# Fitting an antibody to an aromatic patch with a charged edge

Exposed aromatic rings can be buried under nonpolar side chains, but nearby charges and backbone groups need polar partners when they lose their water. The site studied here, on a polyhydroxyalkanoic acid system protein from Bacteroidota, posed both problems to an antibody Fv. All complexes were modelled, and effects on binding were computed from those models rather than measured.

Target sequence: MKVTIPHSHTKEEAVLRIKSLLTELKTKYADRIRNVQETWEGDRGNFSMSLGSFSASGIIDVHPSDVEVNIDLPFFASMFSKQISNLIEEEAKKVLS

Starting Fv: VH: QVQLVQSGAEVKKPGSSVKVSCKASGGTSSNLVISWVRQAPGQGLEWMGWIVLKSGIKNYAQKFQGRVIITADESSNTAYMELNSLKSEDTAVYYCAKIRVMLDDDDVLDIIIMFDIWGQGTMVTVSS VL: DIVLTQTPLSLPVSLGDQASISCRSSQSYGKKYAERSLHWYLQKPGQSPKLLIYKLSDRASGVPDRFSGSGSGTDFTLKISRVEAEDLGVYFCSQALDSTSFTFGAGTKLELK

Backbone model:
């Protein structure tokens, strides 16, 4: 699943805003997720987590004018990829506004 | 409303194979996921595997990996389960069931999975 | 692998009795998700199983309100406030935490004394 969100910040500021969102989500869902890994190599973030007994992973690429998010969903979650994609886009737009 | 209709009862010898069909009708969904579950006489329910009718994406229970082949014919909305190298302990009623997948009302992170519609069952008897 | 342990395996009742069936899961990981992934099926004599209760406590369409599901952590209960003849059969709890593992309890046979 791939989502692209435009922004008008510097790459550095966009990275900070995305990291802030990820921290907020980790706190909000702390009772549902485990084994959260988040690593950054410059403007690329890698994450993985366990959701109950499912695993999910993704790559966040921060570019000069947009953020590209690629997520590997568990098979049955992928059946709702449109709804999940729309939610991710909505939340990222708020943070990147 | 989706309905699942299975092929008729079968009597088989040890070492042979059986192929059971499950035809889905009455629904409008293009993303039907059909699961196979068996029940030996006087025993509980045992999951065997599932298939997506449209795409053929499938998964097998570890116990049946290598013995079960699950296939689909999208044009007839029919799933098939073939069990090879039959033994007397494979005598059971074989059910197909539709998997329902839903998001939790309050949270997109919670994927809830259940069997909401079942076929009538197919008795397979394995005897010498 | 999840193991679901049902007790009792046989539950003899008189019509009008309250009945209580226990299901215990070997896994408590992801507490809220695990609880909401617990379902109950009823298999009446000579019939296929049918969904009875899903998401711990939600009744399937057409299921009367004398059926209630509850529980938390690893301990779950199905209650029937007043057993009727059409309630007789085998009750299975089930837990499906991912697309690769679907587990059923061994069943509880609700039968007349």
């Amino acid at each position: 699943m791939k989502v692209t969100i435009p922004h008008s910040h510097t790459k550095e500021e966009a990275v900070l805003r995305i990291k802030s969102l990820l921290t907020e989500l980790k706190t909000k869902y702390a009772d549902r997720i485990r084994n959260v890994q988040e690593t950054w190599e410059g403007d690329r973030g890698n994450f993985s987590m366990s959701l109950g007994s499912f695993s999910a992973s993704g790559i966040i690429d921060v570019h000069p004018s947009d953020v590209e998010v690629n997520i590997d969903l568990p098979f049955f979650a992928s059946m709702f990829s449109k709804q999940i994609s729309n939610l991710i886009e909505e939340e990222a737009k708020k943070v990147l506004s | 409303q989706v309905q699942l209709v299975q092929s008729g009862a079968e009597v088989k010898k040890p070492g042979s194979s059986v192929k059971v069909s499950c035809k889905a009708s009455g629904g409008t969904s293009s993303n039907l996921v059909i699961s196979w579950v068996r029940q030996a006489p006087g025993q509980g329910l045992e999951w065997m595997g599932w298939i997506v009718l449209k795409s053929g994406i499938k998964n097998y229970a570890q116990k049946f990996q290598g013995r079960v082949i699950i296939t689909a014919d999208e044009s007839s909305n029919t799933a098939y389960m073939e069990l090879n190298s039959l033994k007397s302990e494979d005598t059971a009623v074989y059910y197909c069931a539709k998997i329902r997948v839903m998001l939790d009302d309050d949270d997109v992170l919670d994927i809830i999975i259940m069997f909401d519609i079942w076929g009538q069952g197919t008795m397979v008897t394995v005897s010498s | 692998d999840i193991v679901l342990t049902q007790t009792p395996l046989s539950l003899p009742v008189s019509l009008g009795d309250q009945a209580s069936i226990s299901c215990r899961s070997s896994q408590s990981y992801g507490k809220k998700y695990a609880e909401r992934s617990l379902h109950w099926y009823l298999q009446k004599p000579g019939q296929s199983p049918k969904l009875l209760i899903y998401k711990l406590s939600d009744r399937a369409s057409g299921v009367p309100d004398r059926f209630s599901g509850s529980g938390s952590g690893t301990d779950f209960t199905l209650k029937i406030s007043r057993v009727e003849a059409e309630d007789l059969g085998v009750y299975f709890c089930s837990q499906a935490l991912d697309s690769t593992s679907f587990t059923f309890g061994a069943g509880t046979k609700l039968e007349l004394k």

The prefixes H: and L: mark the antibody's heavy and light chains, and unprefixed residues belong to the target. Numbering runs sequentially along each chain, without an antibody scheme.

In the starting model, the heavy-chain loops gathered around the target's helical Phe75, Phe76, Met79 and Phe80. CDR-H3 also reached Tyr29, Leu51 and Phe54 and paired its aspartates with Arg32, while CDR-L1 lay beside the charged loop from Asp31 to Arg34. Each variant was built on the best design so far, called the baseline, and compared with it.

## Variant 1

H:Ile57Lys + L:Gly30Leu + L:Lys32Arg + L:Tyr33Val was predicted to boost binding and became the baseline. Where glycine had made no lasting contact, L:Leu30 lay against Asp31, Arg32 and Arg34. L:Arg32 formed a salt bridge with Asp31, though it remained near the target's like-charged Arg32. L:Val33 touched Ser53 as well as Gly52, H:Lys57 stayed on Phe75, and L:Tyr29 left Arg34. Fuller coverage of the charged loop may have helped, but no substitution was tested alone.

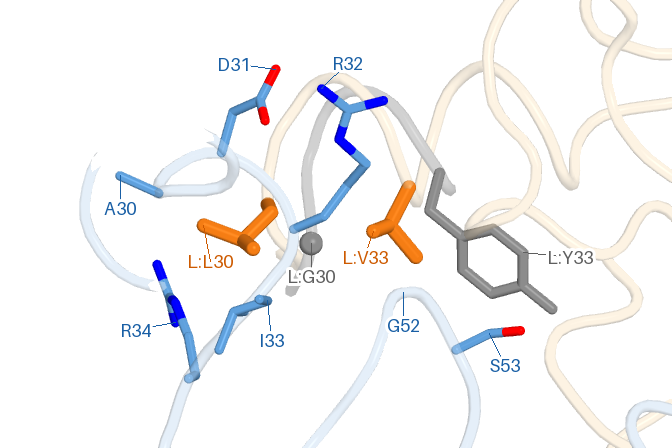
L:Gly30Leu and L:Tyr33Val near Asp31, Arg32, Arg34, Gly52 and Ser53, with old side chains gray, new ones orange and target residues blue. The close-ups each come from a single predicted structure, whose polar contacts are dashed; only those that persist from model to model count as bonds in the text.

## Variant 2

L:Leu30Glu left predicted binding about the same and was not kept. Glutamate only grazed Asp31 and Arg34, giving up leucine's packing, and L:Arg32 lost its salt bridge. Either these contacts contributed little, or a negative charge near the target's arginines compensated for them.

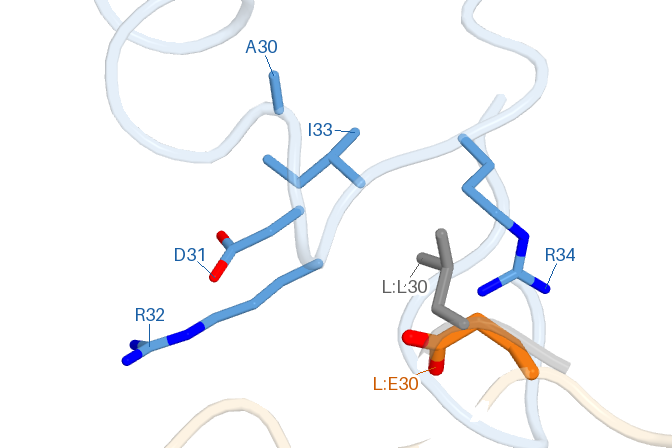
L:Leu30Glu beside the target's Asp31, Arg32 and Arg34.

## Variant 3

H:Val33Phe + H:Trp50Tyr + H:Ile111Val + L:Leu30Thr was predicted to diminish binding, so the baseline stood. H:Phe33 gained Met79, and L:Thr30 hydrogen-bonded to the Asp31 backbone while leaving Arg32. However, the smaller H:Tyr50 no longer reached Phe75, and H:Val111 lost Ala77. Thinner packing on the helix plausibly outweighed the gains.

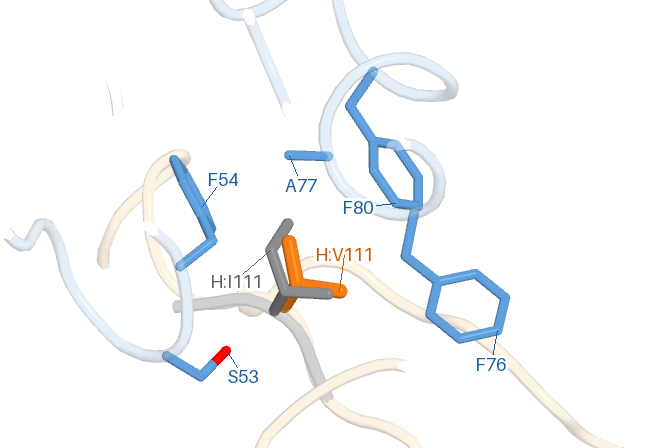
H:Ile111Val among the target's Phe54, Phe76, Ala77 and Phe80.

## Variant 4

With H:Val33Ile + L:Lys31Pro, the prediction was a boost in binding, and both substitutions were carried forward. H:Ile33, larger by one carbon, kept Phe76 and added Met79, while H:Leu109 picked up Leu87. Neither residue at L:31 touched the target consistently. Extra nonpolar burial is a reasonable explanation, although proline could also have helped by stiffening CDR-L1.

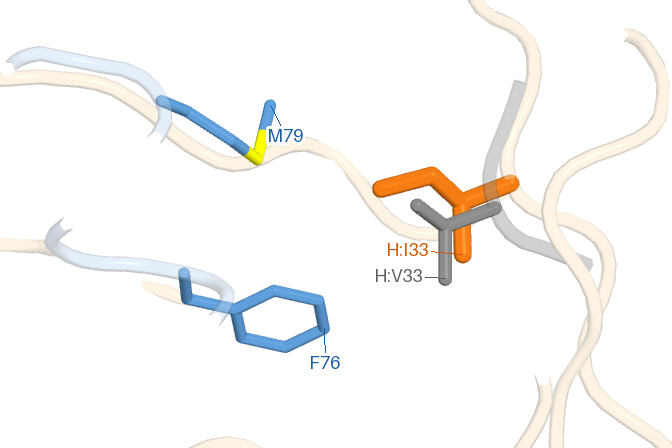
H:Val33Ile next to the target's Phe76 and Met79.

## Variant 5

L:Leu97Pro diminished predicted binding and was dropped. Leucine had rested against Ser53 and hydrogen-bonded to it through its own backbone, whereas proline merely brushed Ser53 and Phe54. Proline lacks an amide hydrogen and restricts backbone shape, and either property could have broken that bond. Elsewhere H:Leu103 gained Gln83, but H:Leu109 lost Leu87, L:Val33 lost Ser53 and L:Arg32 lost its salt bridge.

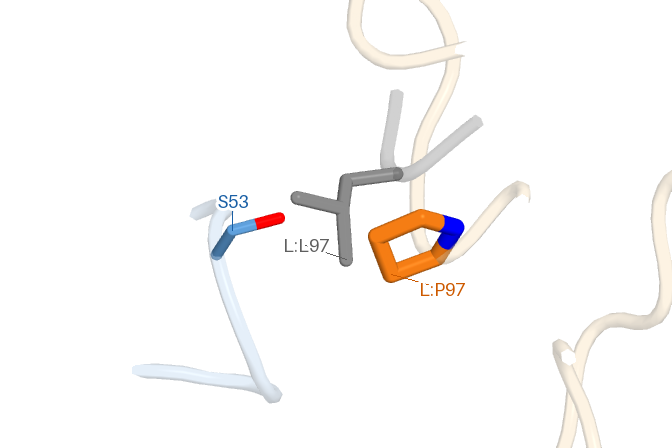
L:Leu97Pro beside the target's Ser53.

## Variant 6

H:Ile113Leu made no appreciable difference to predicted binding, and isoleucine stayed. Both isomers sat against Phe76, which suggests that this contact was indifferent to where the side chain branched.

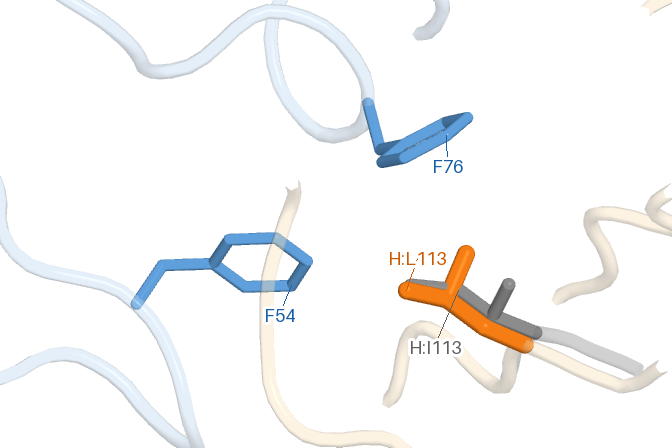
H:Ile113Leu with the target's Phe54 and Phe76.

## Variant 7

Predicted binding held about level under H:Ile99Thr + H:Asp107Pro + L:Arg32Lys + L:Asp98Lys, leaving the baseline in place. H:Thr99 almost lost Phe76, and L:Lys98 remained peripheral. H:Pro107 traded the salt bridge to Arg32 for packing against Tyr29 and Arg32, while L:Lys32 touched Asp31 without bridging to it.

Other residues gained Gln83, Ile33 and Gly52 but lost contacts with Leu51, Ser53 and Phe76. Gains and losses may have cancelled. Exposed salt bridges are also often worth little, because water already solvates their charges well.

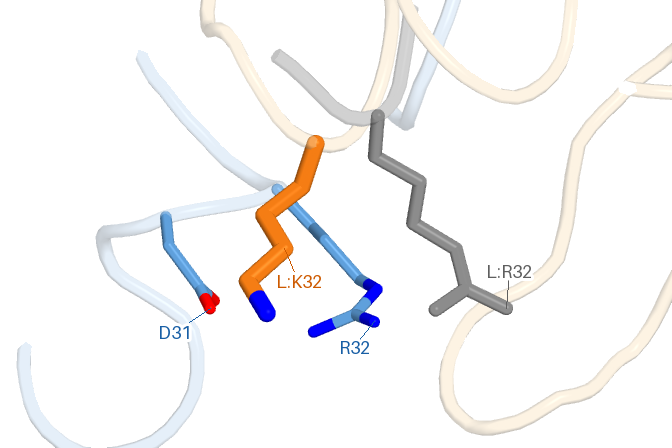
L:Arg32Lys facing the target's Asp31 and Arg32.

## Variant 8

The single substitution H:Val101Leu was predicted to diminish binding and was rejected. Leucine met Phe76, Met79 and Phe80 just as valine had, so the local contacts did not explain the result. Farther away, H:Val108 gained Ile84, but H:Leu109 left Leu87, L:Val33 left Ser53 and the L:Arg32 salt bridge broke. A longer side chain at this central position may have shifted how the antibody sat.

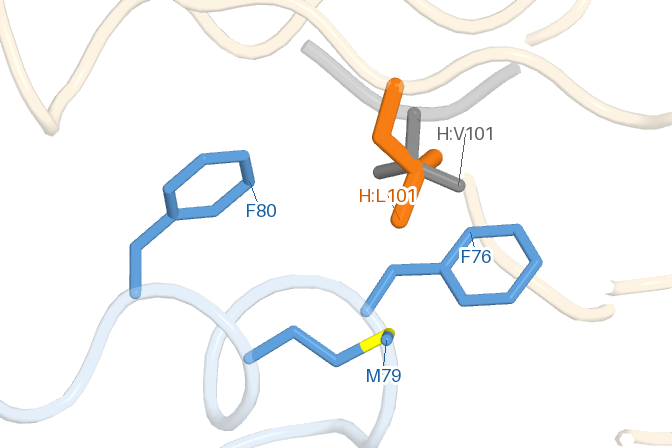
H:Val101Leu against the target's Phe76, Met79 and Phe80.

## Variant 9

H:Ile99Val was essentially neutral for predicted binding and was not adopted. The shorter side chain still reached Phe76, while H:Val108 gained Ile84 and H:Leu109 gained Arg32. Isoleucine's extra carbon appeared dispensable here.

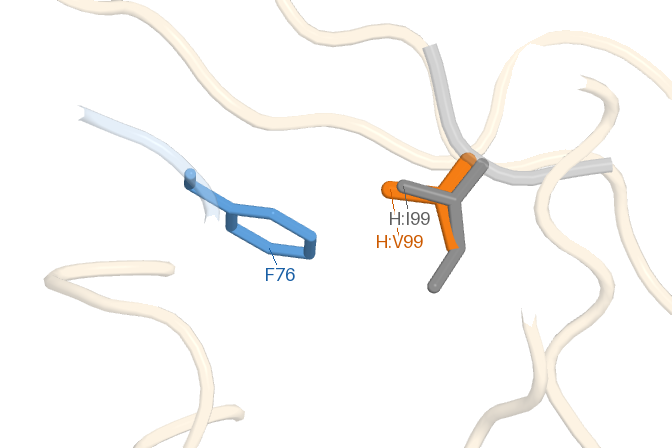
H:Ile99Val beside the target's Phe76.

## Variant 10

After H:Ile113Val, predicted binding was much as before, and the baseline was retained. Valine preserved the Phe76 contact, and H:Val108 again reached Ile84. Together with variant 6, this suggested that H:113 accepted aliphatic side chains of somewhat different size and shape.

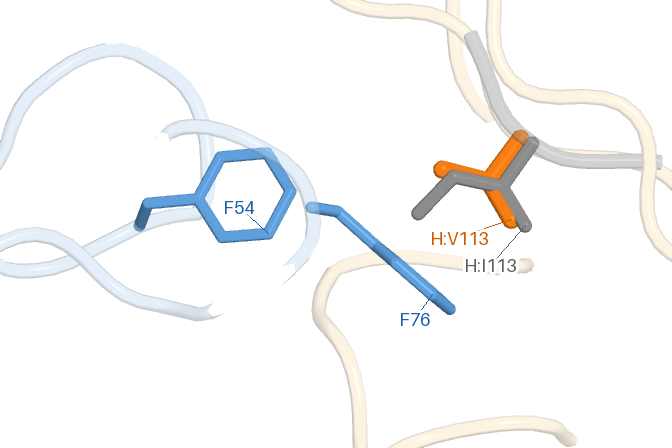
H:Ile113Val near the target's Phe54 and Phe76.

## Variant 11

H:Ile33Val + L:Leu30Asp + L:Val33Ile + L:Ser99Trp was predicted to diminish binding sharply and was discarded. H:Val33 gave up Met79, L:Asp30 scarcely met the charged loop, and both L:Ile33 and L:Leu97 lost their packing with Ser53. H:Leu109 also left Leu87, and L:Arg32 stopped packing against Arg32. L:Trp99 added Phe54 and Pro74 to serine's Phe76 contact, but its bulk may have displaced its neighbours. The loss could not be assigned to one substitution.

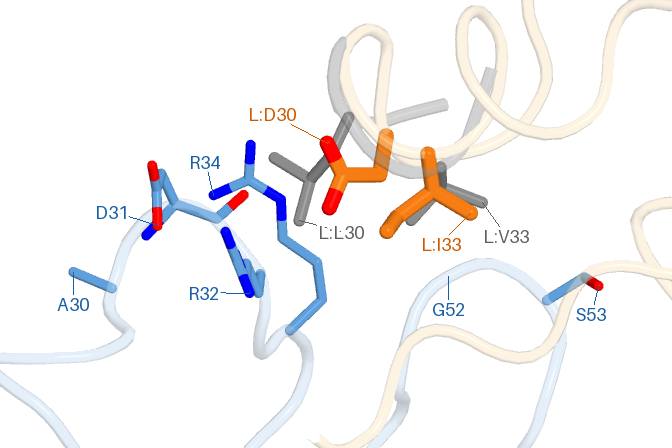
L:Leu30Asp and L:Val33Ile near the target's Asp31, Arg32, Arg34, Gly52 and Ser53.

## Variant 12

H:Val108Pro boosted predicted binding and entered the baseline. Valine had had no consistent partner, whereas proline settled against the helical Gln83 and Ile84, and neighbouring H:Leu109 gained Arg32. The ring probably supplied a compact nonpolar surface while holding CDR-H3 in a suitable bend. Unlike at L:97, there was no backbone hydrogen bond to the target for proline to disrupt.

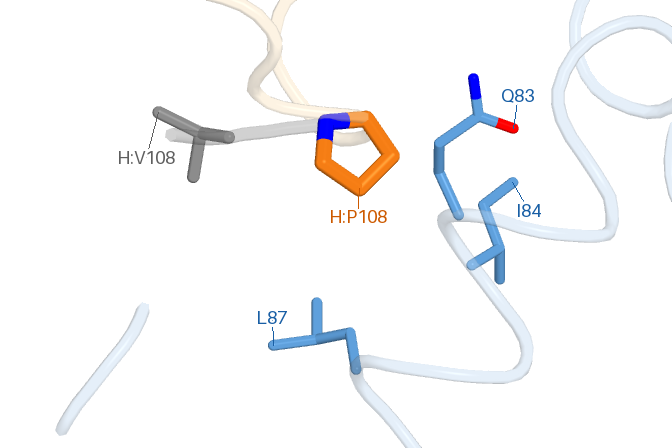
H:Val108Pro by the target's Gln83, Ile84 and Leu87, with the old binder superimposed on the new pose.

## Variant 13

For H:Val101Tyr + H:Leu103Ile + H:Asp107Thr + L:Arg32Gly, the models indicated greatly diminished binding, and nothing was kept. H:Thr107 touched Arg32 but could not form a salt bridge, and L:Gly32 lost hold of the charged loop. H:Tyr101 and H:Ile103 retained their predecessors' partners, yet H:Pro108 came away from Gln83 and Ile84, and H:Ile33 exchanged Met79 for Phe75. Variant 7 had tolerated losing the same salt bridges, so bulk at H:101 was a plausible cause, consistent with variant 8 but not isolated here.

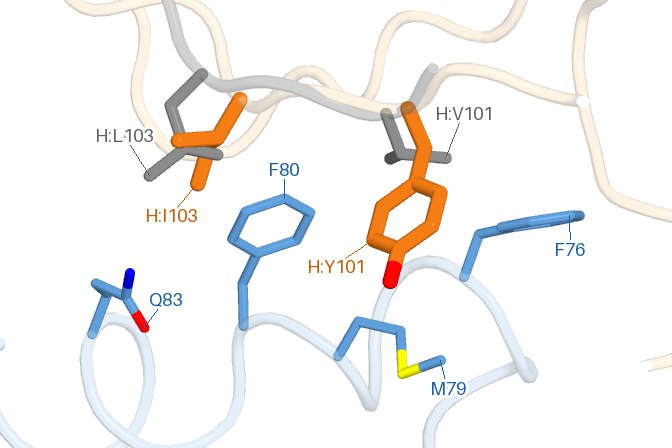
H:Val101Tyr and H:Leu103Ile along the target's Phe76, Met79, Phe80 and Gln83.

## Variant 14

L:Ser99Asp was predicted to boost binding and gave the next baseline. Serine had simply touched Phe76. Aspartate lay against Pro74, Phe75 and Phe76 and hydrogen-bonded to the backbone of Phe75 and Phe76, while H:Ile113 gained Phe54.

Phe75 and Phe76 begin a helix. Backbone amides in a first helical turn lack their usual partners and lie at the positive end of the helix dipole, so the carboxylate probably served as a cap.

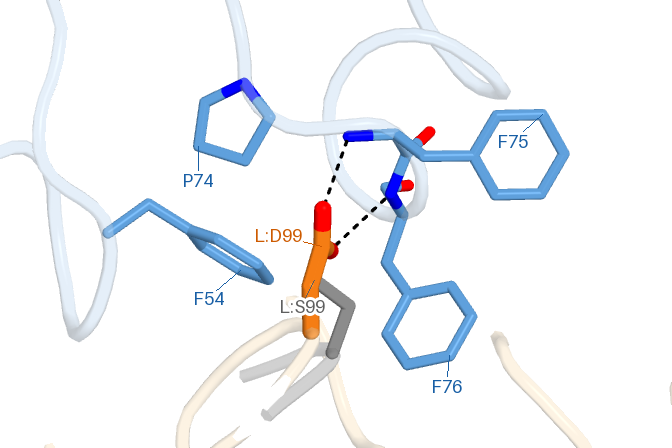
L:Ser99Asp with the target's Phe54, Pro74, Phe75 and Phe76.

## Variant 15

H:Val52Leu + H:Pro108Leu + L:Arg32Phe + L:Leu97Phe strongly diminished predicted binding, so the baseline remained. H:Leu52 only skimmed Phe75, H:Leu108 lost Ile84, and L:Phe32 lay on the charged loop without a salt bridge. L:Phe97 preserved the backbone bond to Ser53. Unchanged residues suffered too: H:Asp110 lost its pairing with Arg32, H:Leu109 left Leu87 and H:Ile113 left Phe54. Removing proline may have loosened CDR-H3, although the other substitutions could have contributed.

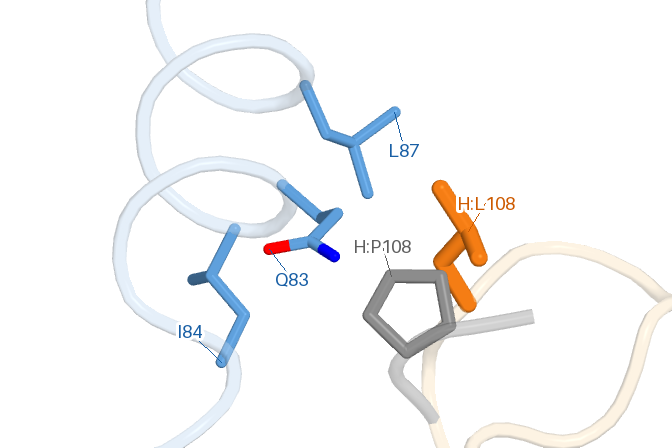
H:Pro108Leu near the target's Gln83, Ile84 and Leu87.

## Variant 16

With H:Val52Ile + H:Leu103Phe + L:Leu30Gly + L:Leu97Phe, binding was predicted to diminish greatly, and the set was dropped. H:Phe103 extended from Phe80 onto Gln83 and Ile84, exactly the residues that H:Pro108 lost, which suggests competition for one surface. H:Val101 also lost Met79, and L:Gly30 made only faint contact with the charged loop, though H:Leu109 gained Ile33. H:Ile52 and L:Phe97 kept their partners, but a hidden cost from either could not be excluded.

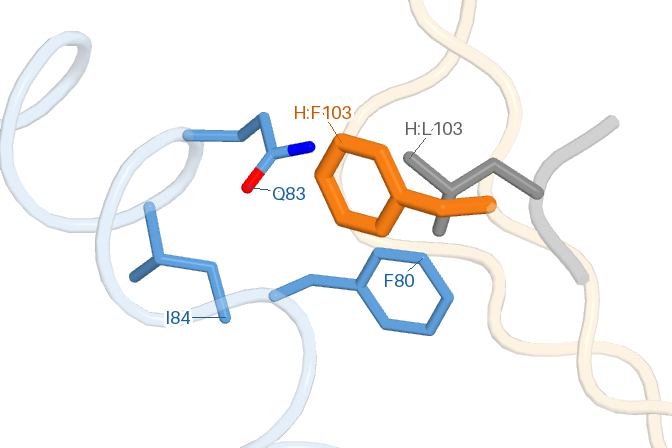
H:Leu103Phe beside the target's Phe80, Gln83 and Ile84.

## Variant 17

H:Pro108Val + H:Leu109Phe + L:Leu30Ser + L:Asp99Glu diminished predicted binding and was not carried forward. L:Glu99 preserved the hydrogen bonds at the start of the helix, and H:Phe109 added Ile33 to leucine's partners. Against that, H:Val108 lost Ile84, L:Ser30 disengaged, H:Ile113 left Phe54, and the salt bridges of H:Asp110 and L:Arg32 disappeared. Reversing the substitution of variant 12 probably accounted for part of the decline.

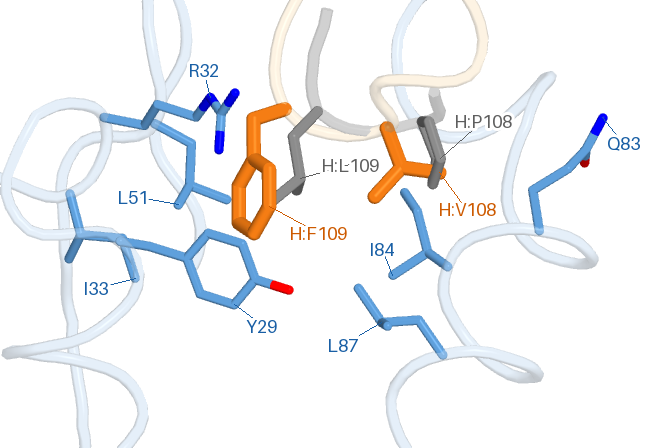
H:Leu109Phe and H:Pro108Val among the target's Tyr29, Arg32, Ile33, Leu51, Gln83, Ile84 and Leu87.

## The final design

Variant 14 was the best overall, with a confidently modelled interface and far better predicted binding than the start. It carried H:Val33Ile + H:Ile57Lys + H:Val108Pro + L:Gly30Leu + L:Lys31Pro + L:Lys32Arg + L:Tyr33Val + L:Ser99Asp.

Final Fv: VH: QVQLVQSGAEVKKPGSSVKVSCKASGGTSSNLIISWVRQAPGQGLEWMGWIVLKSGKKNYAQKFQGRVIITADESSNTAYMELNSLKSEDTAVYYCAKIRVMLDDDDPLDIIIMFDIWGQGTMVTVSS VL: DIVLTQTPLSLPVSLGDQASISCRSSQSYLPRVAERSLHWYLQKPGQSPKLLIYKLSDRASGVPDRFSGSGSGTDFTLKISRVEAEDLGVYFCSQALDDTSFTFGAGTKLELK

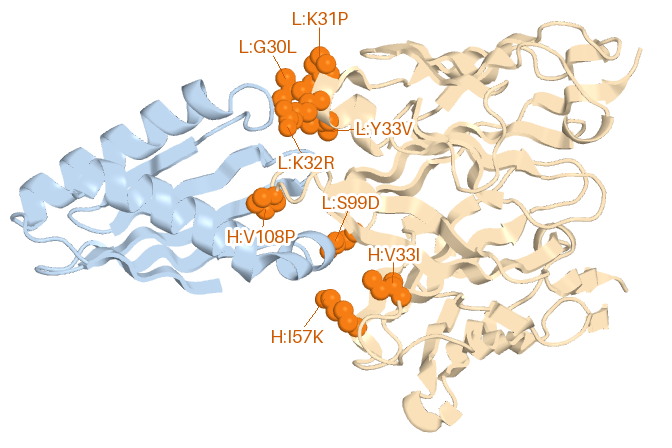
The whole final complex, with the target pale blue, the binder pale orange and side chains that differ from the start as orange spheres.

## What this target wants from a binder

The predictions favored a closely fitted nonpolar cover for the target's phenylalanines. H:Ile33, H:Trp50, H:Ile99, H:Val101, H:Ile113 and L:Phe102 surrounded Phe76. H:Trp50 and H:Val52 covered Phe75, and H:Leu103 and H:Ile111 covered Phe80, while H:Leu109 spanned Tyr29, Leu51 and Leu87. Modest aliphatic exchanges were tolerated at H:99 and H:113, but H:101 did best as valine.

The clearest individual gains came from proline at H:108, against Gln83 and Ile84, and aspartate at L:99, accepting hydrogen bonds from the start of the helix. The models also favored keeping the backbone bond from L:97 to Ser53. At the charged edge, H:Asp107 and H:Asp110 paired with Arg32, L:Arg32 paired with Asp31 and L:Leu30 supplied packing, although some replacements at H:107, L:30 and L:32 carried no net cost.

The predictions argued against proline at L:97, larger residues at H:101 and removing proline from H:108. Less certainly, because they appeared only in combinations, they disfavored smaller residues at H:50 and H:111 and bulky aromatics at H:103 and L:99, whose new contacts came with losses elsewhere in the interface.